User: The target is Arabidopsis thaliana chloroplastic GCN5-related N-acetyltransferase 10 (GNAT10).

Target sequence: CASTESLTSLTQNNAAEIELKYLVSQHGWDVRRLNRDDEDEIRRVSLVQAEAFHIPLALFDDFFFMFFQAEVLSALLYKLKNSPPDRYACLVAEQTSETETLSSSSVVGVVDVTAQTESSVLRYFPGVEEYLYVSGLAVSKSQRRKKMASTLLKACDVLCYLWGFKLLALRAYEDDAAARNLYSNAGYSVVETDPLWTSTWIGRKRRVLMSKRFS

Starting minibinder: DPEAQALAYEALRLLAEGNMWEALDKLREAIKINPENAQVYLQYGLILMMKGKHDEAVRAFERAVEVAPTDPVAKSALETAKMLKE

The two are predicted to dock like this:
Amino acid sequence: CASTESLTSLTQNNAAEIELKYLVSQHGWDVRRLNRDDEDEIRRVSLVQAEAFHIPLALFDDFFFMFFQAEVLSALLYKLKNSPPDRYACLVAEQTSETETLSSSSVVGVVDVTAQTESSVLRYFPGVEEYLYVSGLAVSKSQRRKKMASTLLKACDVLCYLWGFKLLALRAYEDDAAARNLYSNAGYSVVETDPLWTSTWIGRKRRVLMSKRFS
Amino acid sequence: DPEAQALAYEALRLLAEGNMWEALDKLREAIKINPENAQVYLQYGLILMMKGKHDEAVRAFERAVEVAPTDPVAKSALETAKMLKE
Repeated sequence: CASTESLTSLTQNNAAEIELKYLVSQHGWDVRRLNRDDEDEIRRVSLVQAEAFHIPLALFDDFFFMFFQAEVLSALLYKLKNSPPDRYACLVAEQTSETETLSSSSVVGVVDVTAQTESSVLRYFPGVEEYLYVSGLAVSKSQRRKKMASTLLKACDVLCYLWGFKLLALRAYEDDAAARNLYSNAGYSVVETDPLWTSTWIGRKRRVLMSKRFS
Repeated sequence: DPEAQALAYEALRLLAEGNMWEALDKLREAIKINPENAQVYLQYGLILMMKGKHDEAVRAFERAVEVAPTDPVAKSALETAKMLKE
């Protein structure tokens, strides 16, 4: 009967397949959502993030790197546990492969996308009540970084469309010309630069708010 | 304290995204609300070490040990930070 066939069809089209479908495949890179049921993939993502954002110390770096990676992993686990699946995604990039048997160890790039309602952004966009915030773009040094990063950003566009948002936002450090050029080439425009006087405190860098709007 | 806990988790997220100065700001707010959270001081000291602010990191780790005197991570972080400061 129809209900039996419907149940069989639903089990064949499980939510994991839908959630793990590639959002973008281009330039030899496949981008999909992180598989939240794969502990090895979660740890691999935390390592990619930690390697990308860690500032090495001259001495005792191994101790502090392990500490930093543990905190990064904890933050990822918390976000995965406490975020609705239509309001947060960790996007992962892996090299296009002829074999699908390779494990989660193939992940070499990541970016986070989070639905937000922060007034620090919304004050520049009258009539917008929420947006998608792009953060934590991290690519492995052993890979072709510019094409991987651009493919990850394209996947953010696809997700923005799929979730029905009209605005993507991110921040880049003012002095990071490579990142700013990457985002500009991806269609982001500068909205606001931190005031000069707030950036003069010890070691603090100024950030630039950038956005990409969709009609 | 729900507000302090929310700030601490937000700081972890910012840390995981490479926004370390922003994470420091959130941790300072969390400390103001709940000054008895050893993990917050450990996170604060870690970021300060990575930014080269060793004197401030030692003070943060000292506070972590003060709040949680039996925590081996806090003790190890303090001892290691003191060696680097020299």

Model: All structures and effects on binding described here are computed predictions, not measurements.

User: What does Ala16Thr do in the binder's first helix?

Model: It probably lowers predicted affinity. Ala16 only grazes the target's Gln49, Phe53, Val72 and Ala75. Threonine rests against target Phe68 in a shifted pose, and binder Leu12 and Arg13 lose their contacts with target Ala75 and Lys79. Its branched side chain may fit poorly here.

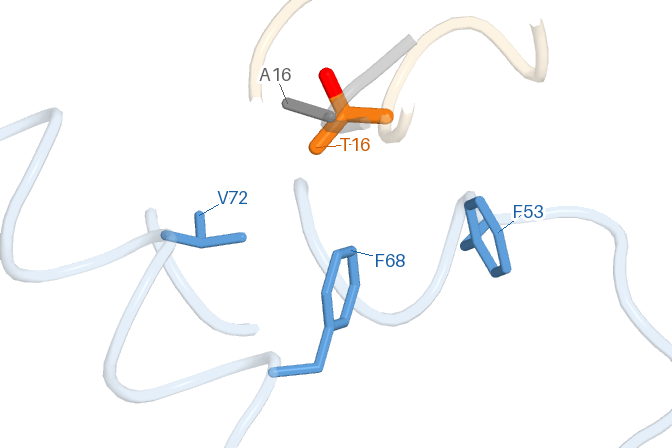
Ala16Thr near target Phe53, Phe68 and Val72, with the old binder overlaid on the new pose, the old side chain gray, the new orange and target residues blue. Dashes in these pictures mark polar contacts in a single prediction; only those that persist from model to model count as bonds in the text.

User: And Ala16Asn?

Model: Predicted affinity is far lower than for the starting design. This mutant cannot be placed reliably on the target, so there are no contacts to explain the drop.

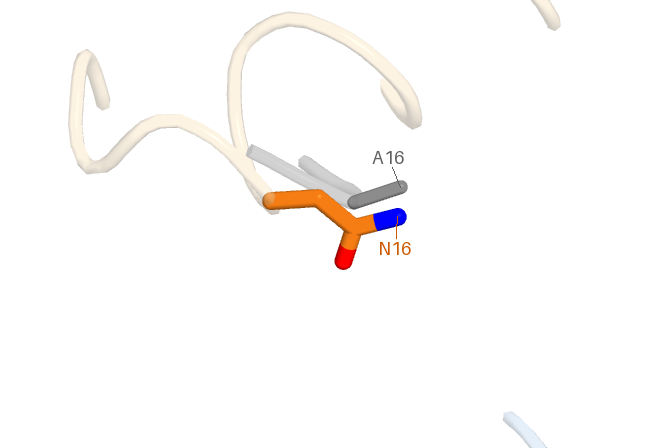
Ala16Asn, with the old binder overlaid on the new pose and no target residue near enough to draw.

User: What about Ala16Trp?

Model: This mutant has lower predicted affinity. Tryptophan presses against target Phe53 and Val72, which alanine only brushed, and a backbone hydrogen bond forms with target Tyr173. But the binder shifts, and its Leu12, Arg13 and Leu15 lose contacts. Accommodating the ring seems to cost packing elsewhere.

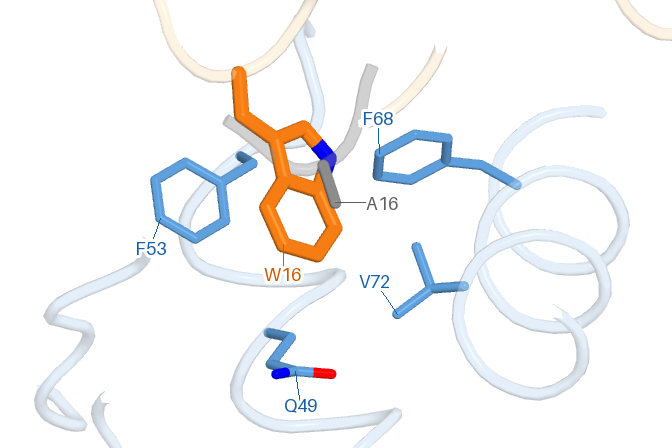
Ala16Trp among target Gln49, Phe53, Phe68 and Val72, with the old binder overlaid on the new pose.

User: How does Ala16Ser fare?

Model: Predicted affinity is higher, making this the best design so far. Serine sits against target Val72 and hydrogen-bonds to target Lys79. It appears small enough to add a polar contact without displacing the helix.

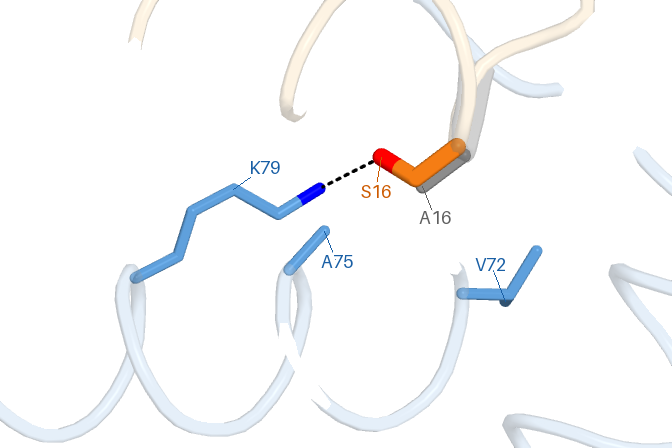
Ala16Ser with target Val72, Ala75 and Lys79.

User: Keeping Ser16, what happens with Glu22Ala in helix 2?

Model: The substitution sharply lowers predicted affinity. Glu22 hydrogen-bonds to target Tyr173 and forms salt bridges with target Arg204 and Arg207. Alanine can do neither, and no dependable pose emerges, suggesting that the carboxylate anchors the binder at this basic patch.

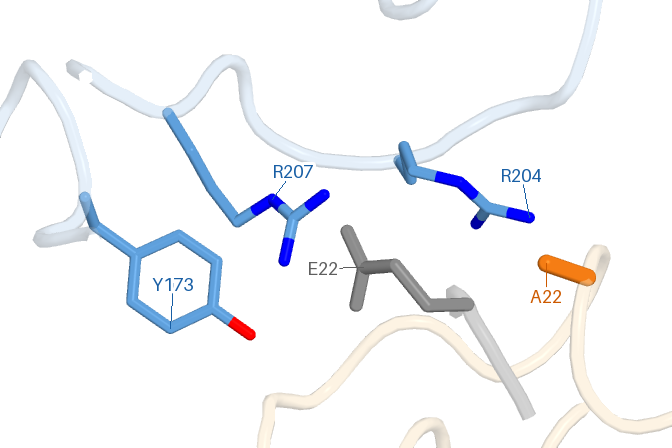
Glu22Ala with target Tyr173, Arg204 and Arg207.

User: What about Leu15Asp with Met20Trp?

Model: Together they give far lower predicted affinity, and the binder's placement becomes uncertain. Leu15 in helix 1 lay against target Phe68 and Glu71, and Met20 in helix 2 against the same Phe68. Aspartate might repel Glu71, or tryptophan might be too bulky, but their effects cannot be separated.

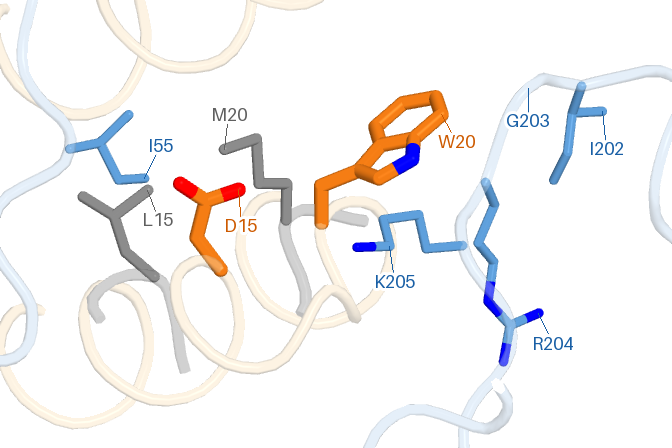
Leu15Asp and Met20Trp with target Ile55 and Ile202 through Lys205, the old binder overlaid on the new pose.

User: And Glu17Ile with Met20Tyr?

Model: Predicted affinity is much lower than for the best design so far. Tyrosine keeps the contact with target Phe68 and adds packing and a hydrogen bond to the backbone at target Phe53. However, isoleucine in helix 1 gives up Glu17's hydrogen bond to target Ser135, and binder Trp21 and Glu22 lose contacts with target Tyr173. Those losses may outweigh the gains, though neither substitution can be blamed alone.

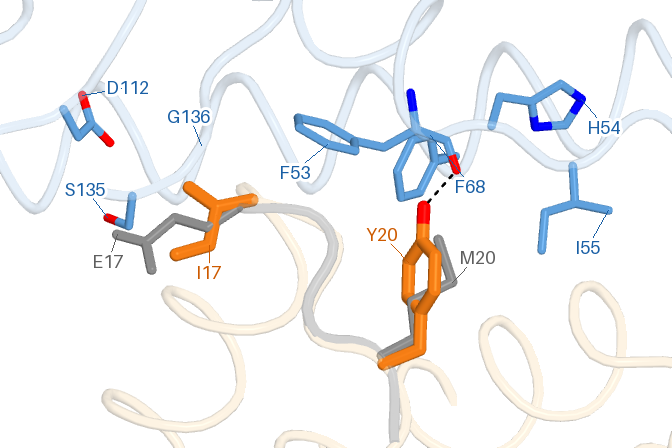
Glu17Ile and Met20Tyr with target residues including Phe53, Phe68, Asp112 and Ser135.

User: How about Met20Phe with Lys53Arg?

Model: The pair yields higher predicted affinity, and both substitutions carry forward. Where methionine met only target Phe68, phenylalanine also reaches target Phe53 and Ile55. In the binder's loop, Arg53 merely brushes target Trp201, which lysine lay against. Better filling of the hydrophobic patch is a plausible cause, but Phe20 is not tested alone.

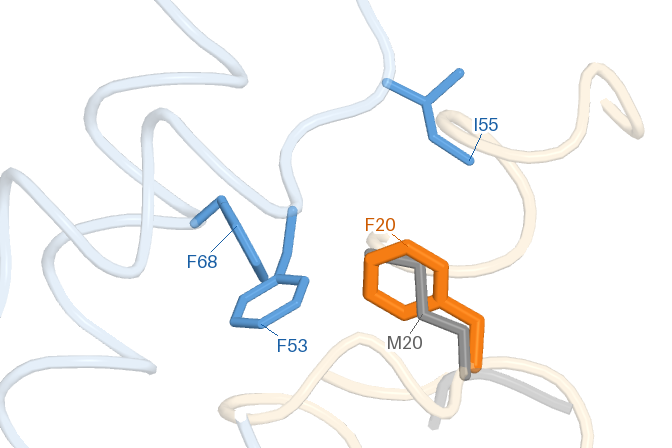
Met20Phe with target Phe53, Ile55 and Phe68.

User: What do Asn19Glu, Gln43Arg and Thr80Phe do together?

Model: They bring predicted affinity higher, and this mutant becomes the best design so far. Binder loop residue Asn19 hardly reached target Tyr173 and Arg207; glutamate hydrogen-bonds to the first and forms a salt bridge with the second. In helix 3, Arg43 replaces a hydrogen bond to target Glu71 with a salt bridge. In helix 5, Phe80 meets target Phe60, Phe63 and Phe64, as threonine did, but offers an aromatic ring. Any of the three could contribute.

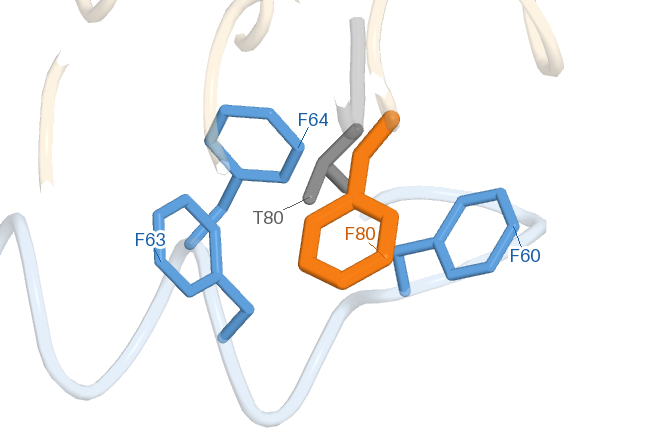
Thr80Phe with target Phe60, Phe63 and Phe64.

User: What follows from Tyr9Asp with Arg43Gln?

Model: Predicted affinity is far lower, with no trustworthy pose. The binder loses both the helix 1 ring that lay against target Tyr78 and the charge that paired with target Glu71. Either loss could matter.

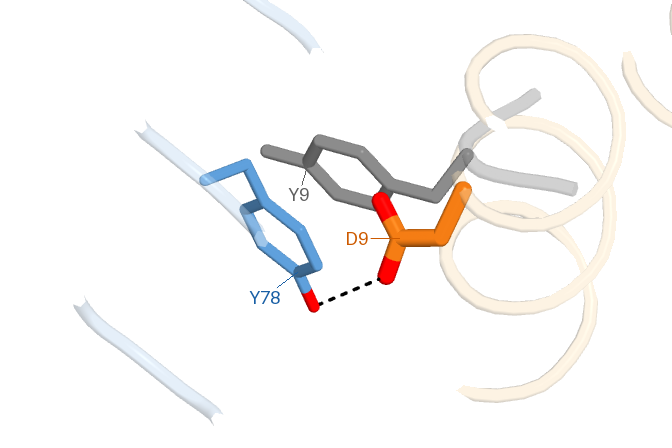
Tyr9Asp with target Tyr78.

User: And Tyr9Thr with Arg43Gln?

Model: This too gives much lower predicted affinity. Threonine still touches target Tyr78, while glutamine hydrogen-bonds to target Glu71 in place of the salt bridge. Binder Glu19 also loses its hydrogen bond to target Tyr173. Both mutants share Arg43Gln and the removal of Tyr9, so the cause remains unresolved.

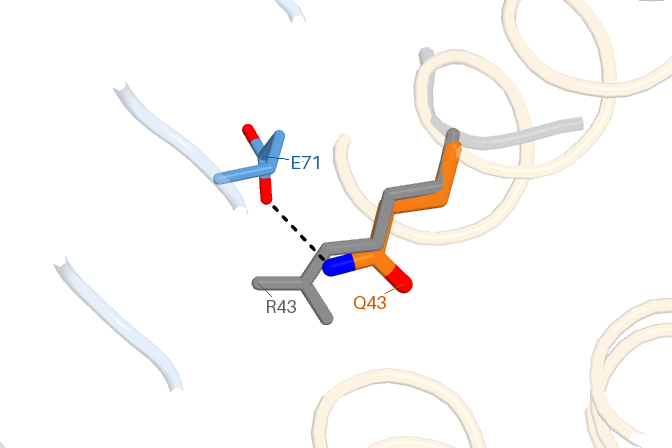
Arg43Gln with target Glu71.

User: What about Leu42Tyr with Glu56Ala?

Model: The result is lower predicted affinity. In helix 3, position 42 trades leucine's contact with target Phe67 for tyrosine's with target Glu71, which loses its hydrogen bond to binder Gln39. In helix 4, Glu56 only skimmed target Trp201, and alanine makes no lasting contact. Disruption around Glu71 is one possible explanation.

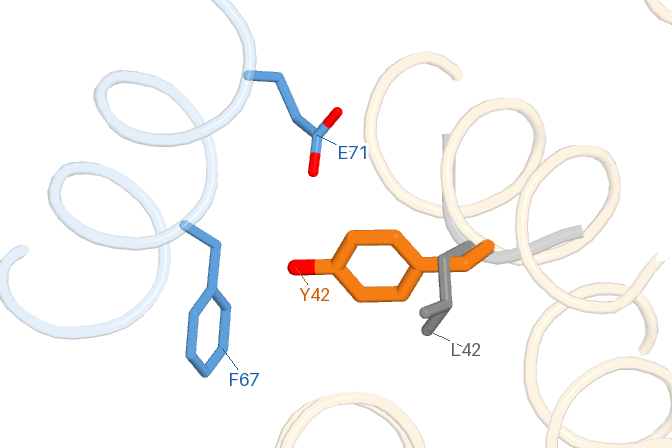
Leu42Tyr with target Phe67 and Glu71.

User: How do Ser16Ile and Asp25Leu fare?

Model: Predicted affinity ends up far lower. Isoleucine touches target Phe53 as well as Val72, but the pose shifts, as it does with threonine and tryptophan. In helix 2, leucine forfeits Asp25's hydrogen bond to target Trp201 and salt bridge with target Arg204. Crowding and lost polar contacts may both contribute.

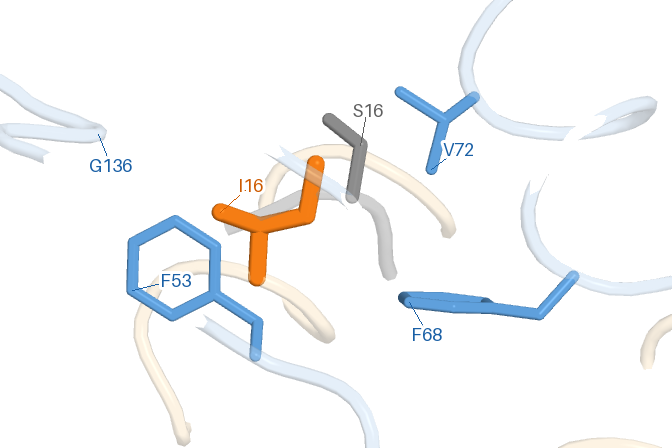
Ser16Ile with target Phe53, Phe68, Val72 and Gly136, the old binder overlaid on the new pose.

User: And Glu19Trp?

Model: Predicted affinity is essentially unchanged, so Glu19 stays. Tryptophan lies against target Arg171, Ala172, Tyr173 and Arg207, and that packing may compensate for glutamate's lost hydrogen bond and salt bridge.

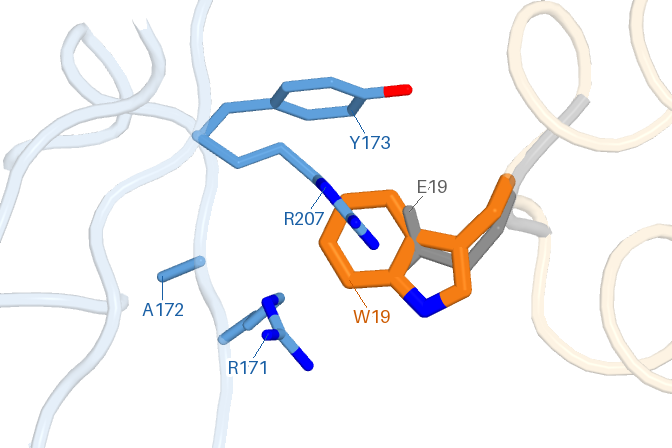
Glu19Trp with target Arg171, Ala172, Tyr173 and Arg207.

User: Which design ranks highest overall?

Model: The one carrying Ala16Ser, Asn19Glu, Met20Phe, Gln43Arg, Lys53Arg and Thr80Phe, whose predicted affinity is far higher than the starting design's.

Its sequence: DPEAQALAYEALRLLSEGEFWEALDKLREAIKINPENAQVYLRYGLILMMKGRHDEAVRAFERAVEVAPTDPVAKSALEFAKMLKE

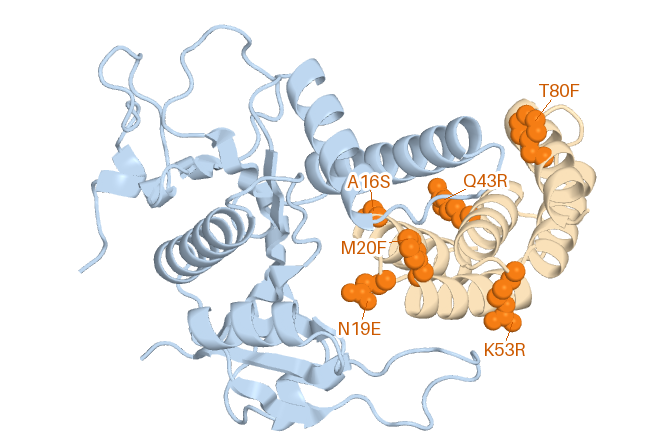
The final complex, with the target pale blue, the binder pale orange and side chains that differ from the start as orange spheres.

User: What does this target want from a binder?

Model: The predictions favor hydrophobic side chains over its phenylalanine-rich surface. Binder Leu15, Phe20, Leu42 and Leu46 cover target Phe53, Phe67 and Phe68, while binder Phe80 meets target Phe60, Phe63 and Phe64. Binder Tyr9 adds an aromatic contact with target Tyr78.

They also favor complementary charges: binder Glu22 and Asp25 at the target's Arg204 and Arg207 patch, binder Arg43 at target Glu71, and binder Glu17 at target Lys79. Binder position 16 does best with a small serine, while 19 accepts glutamate or tryptophan.

The predictions argue against side chains larger than serine at 16 and against removing the carboxylate at 22. Only positions 16, 19 and 22 are varied alone, so the other preferences are less certain.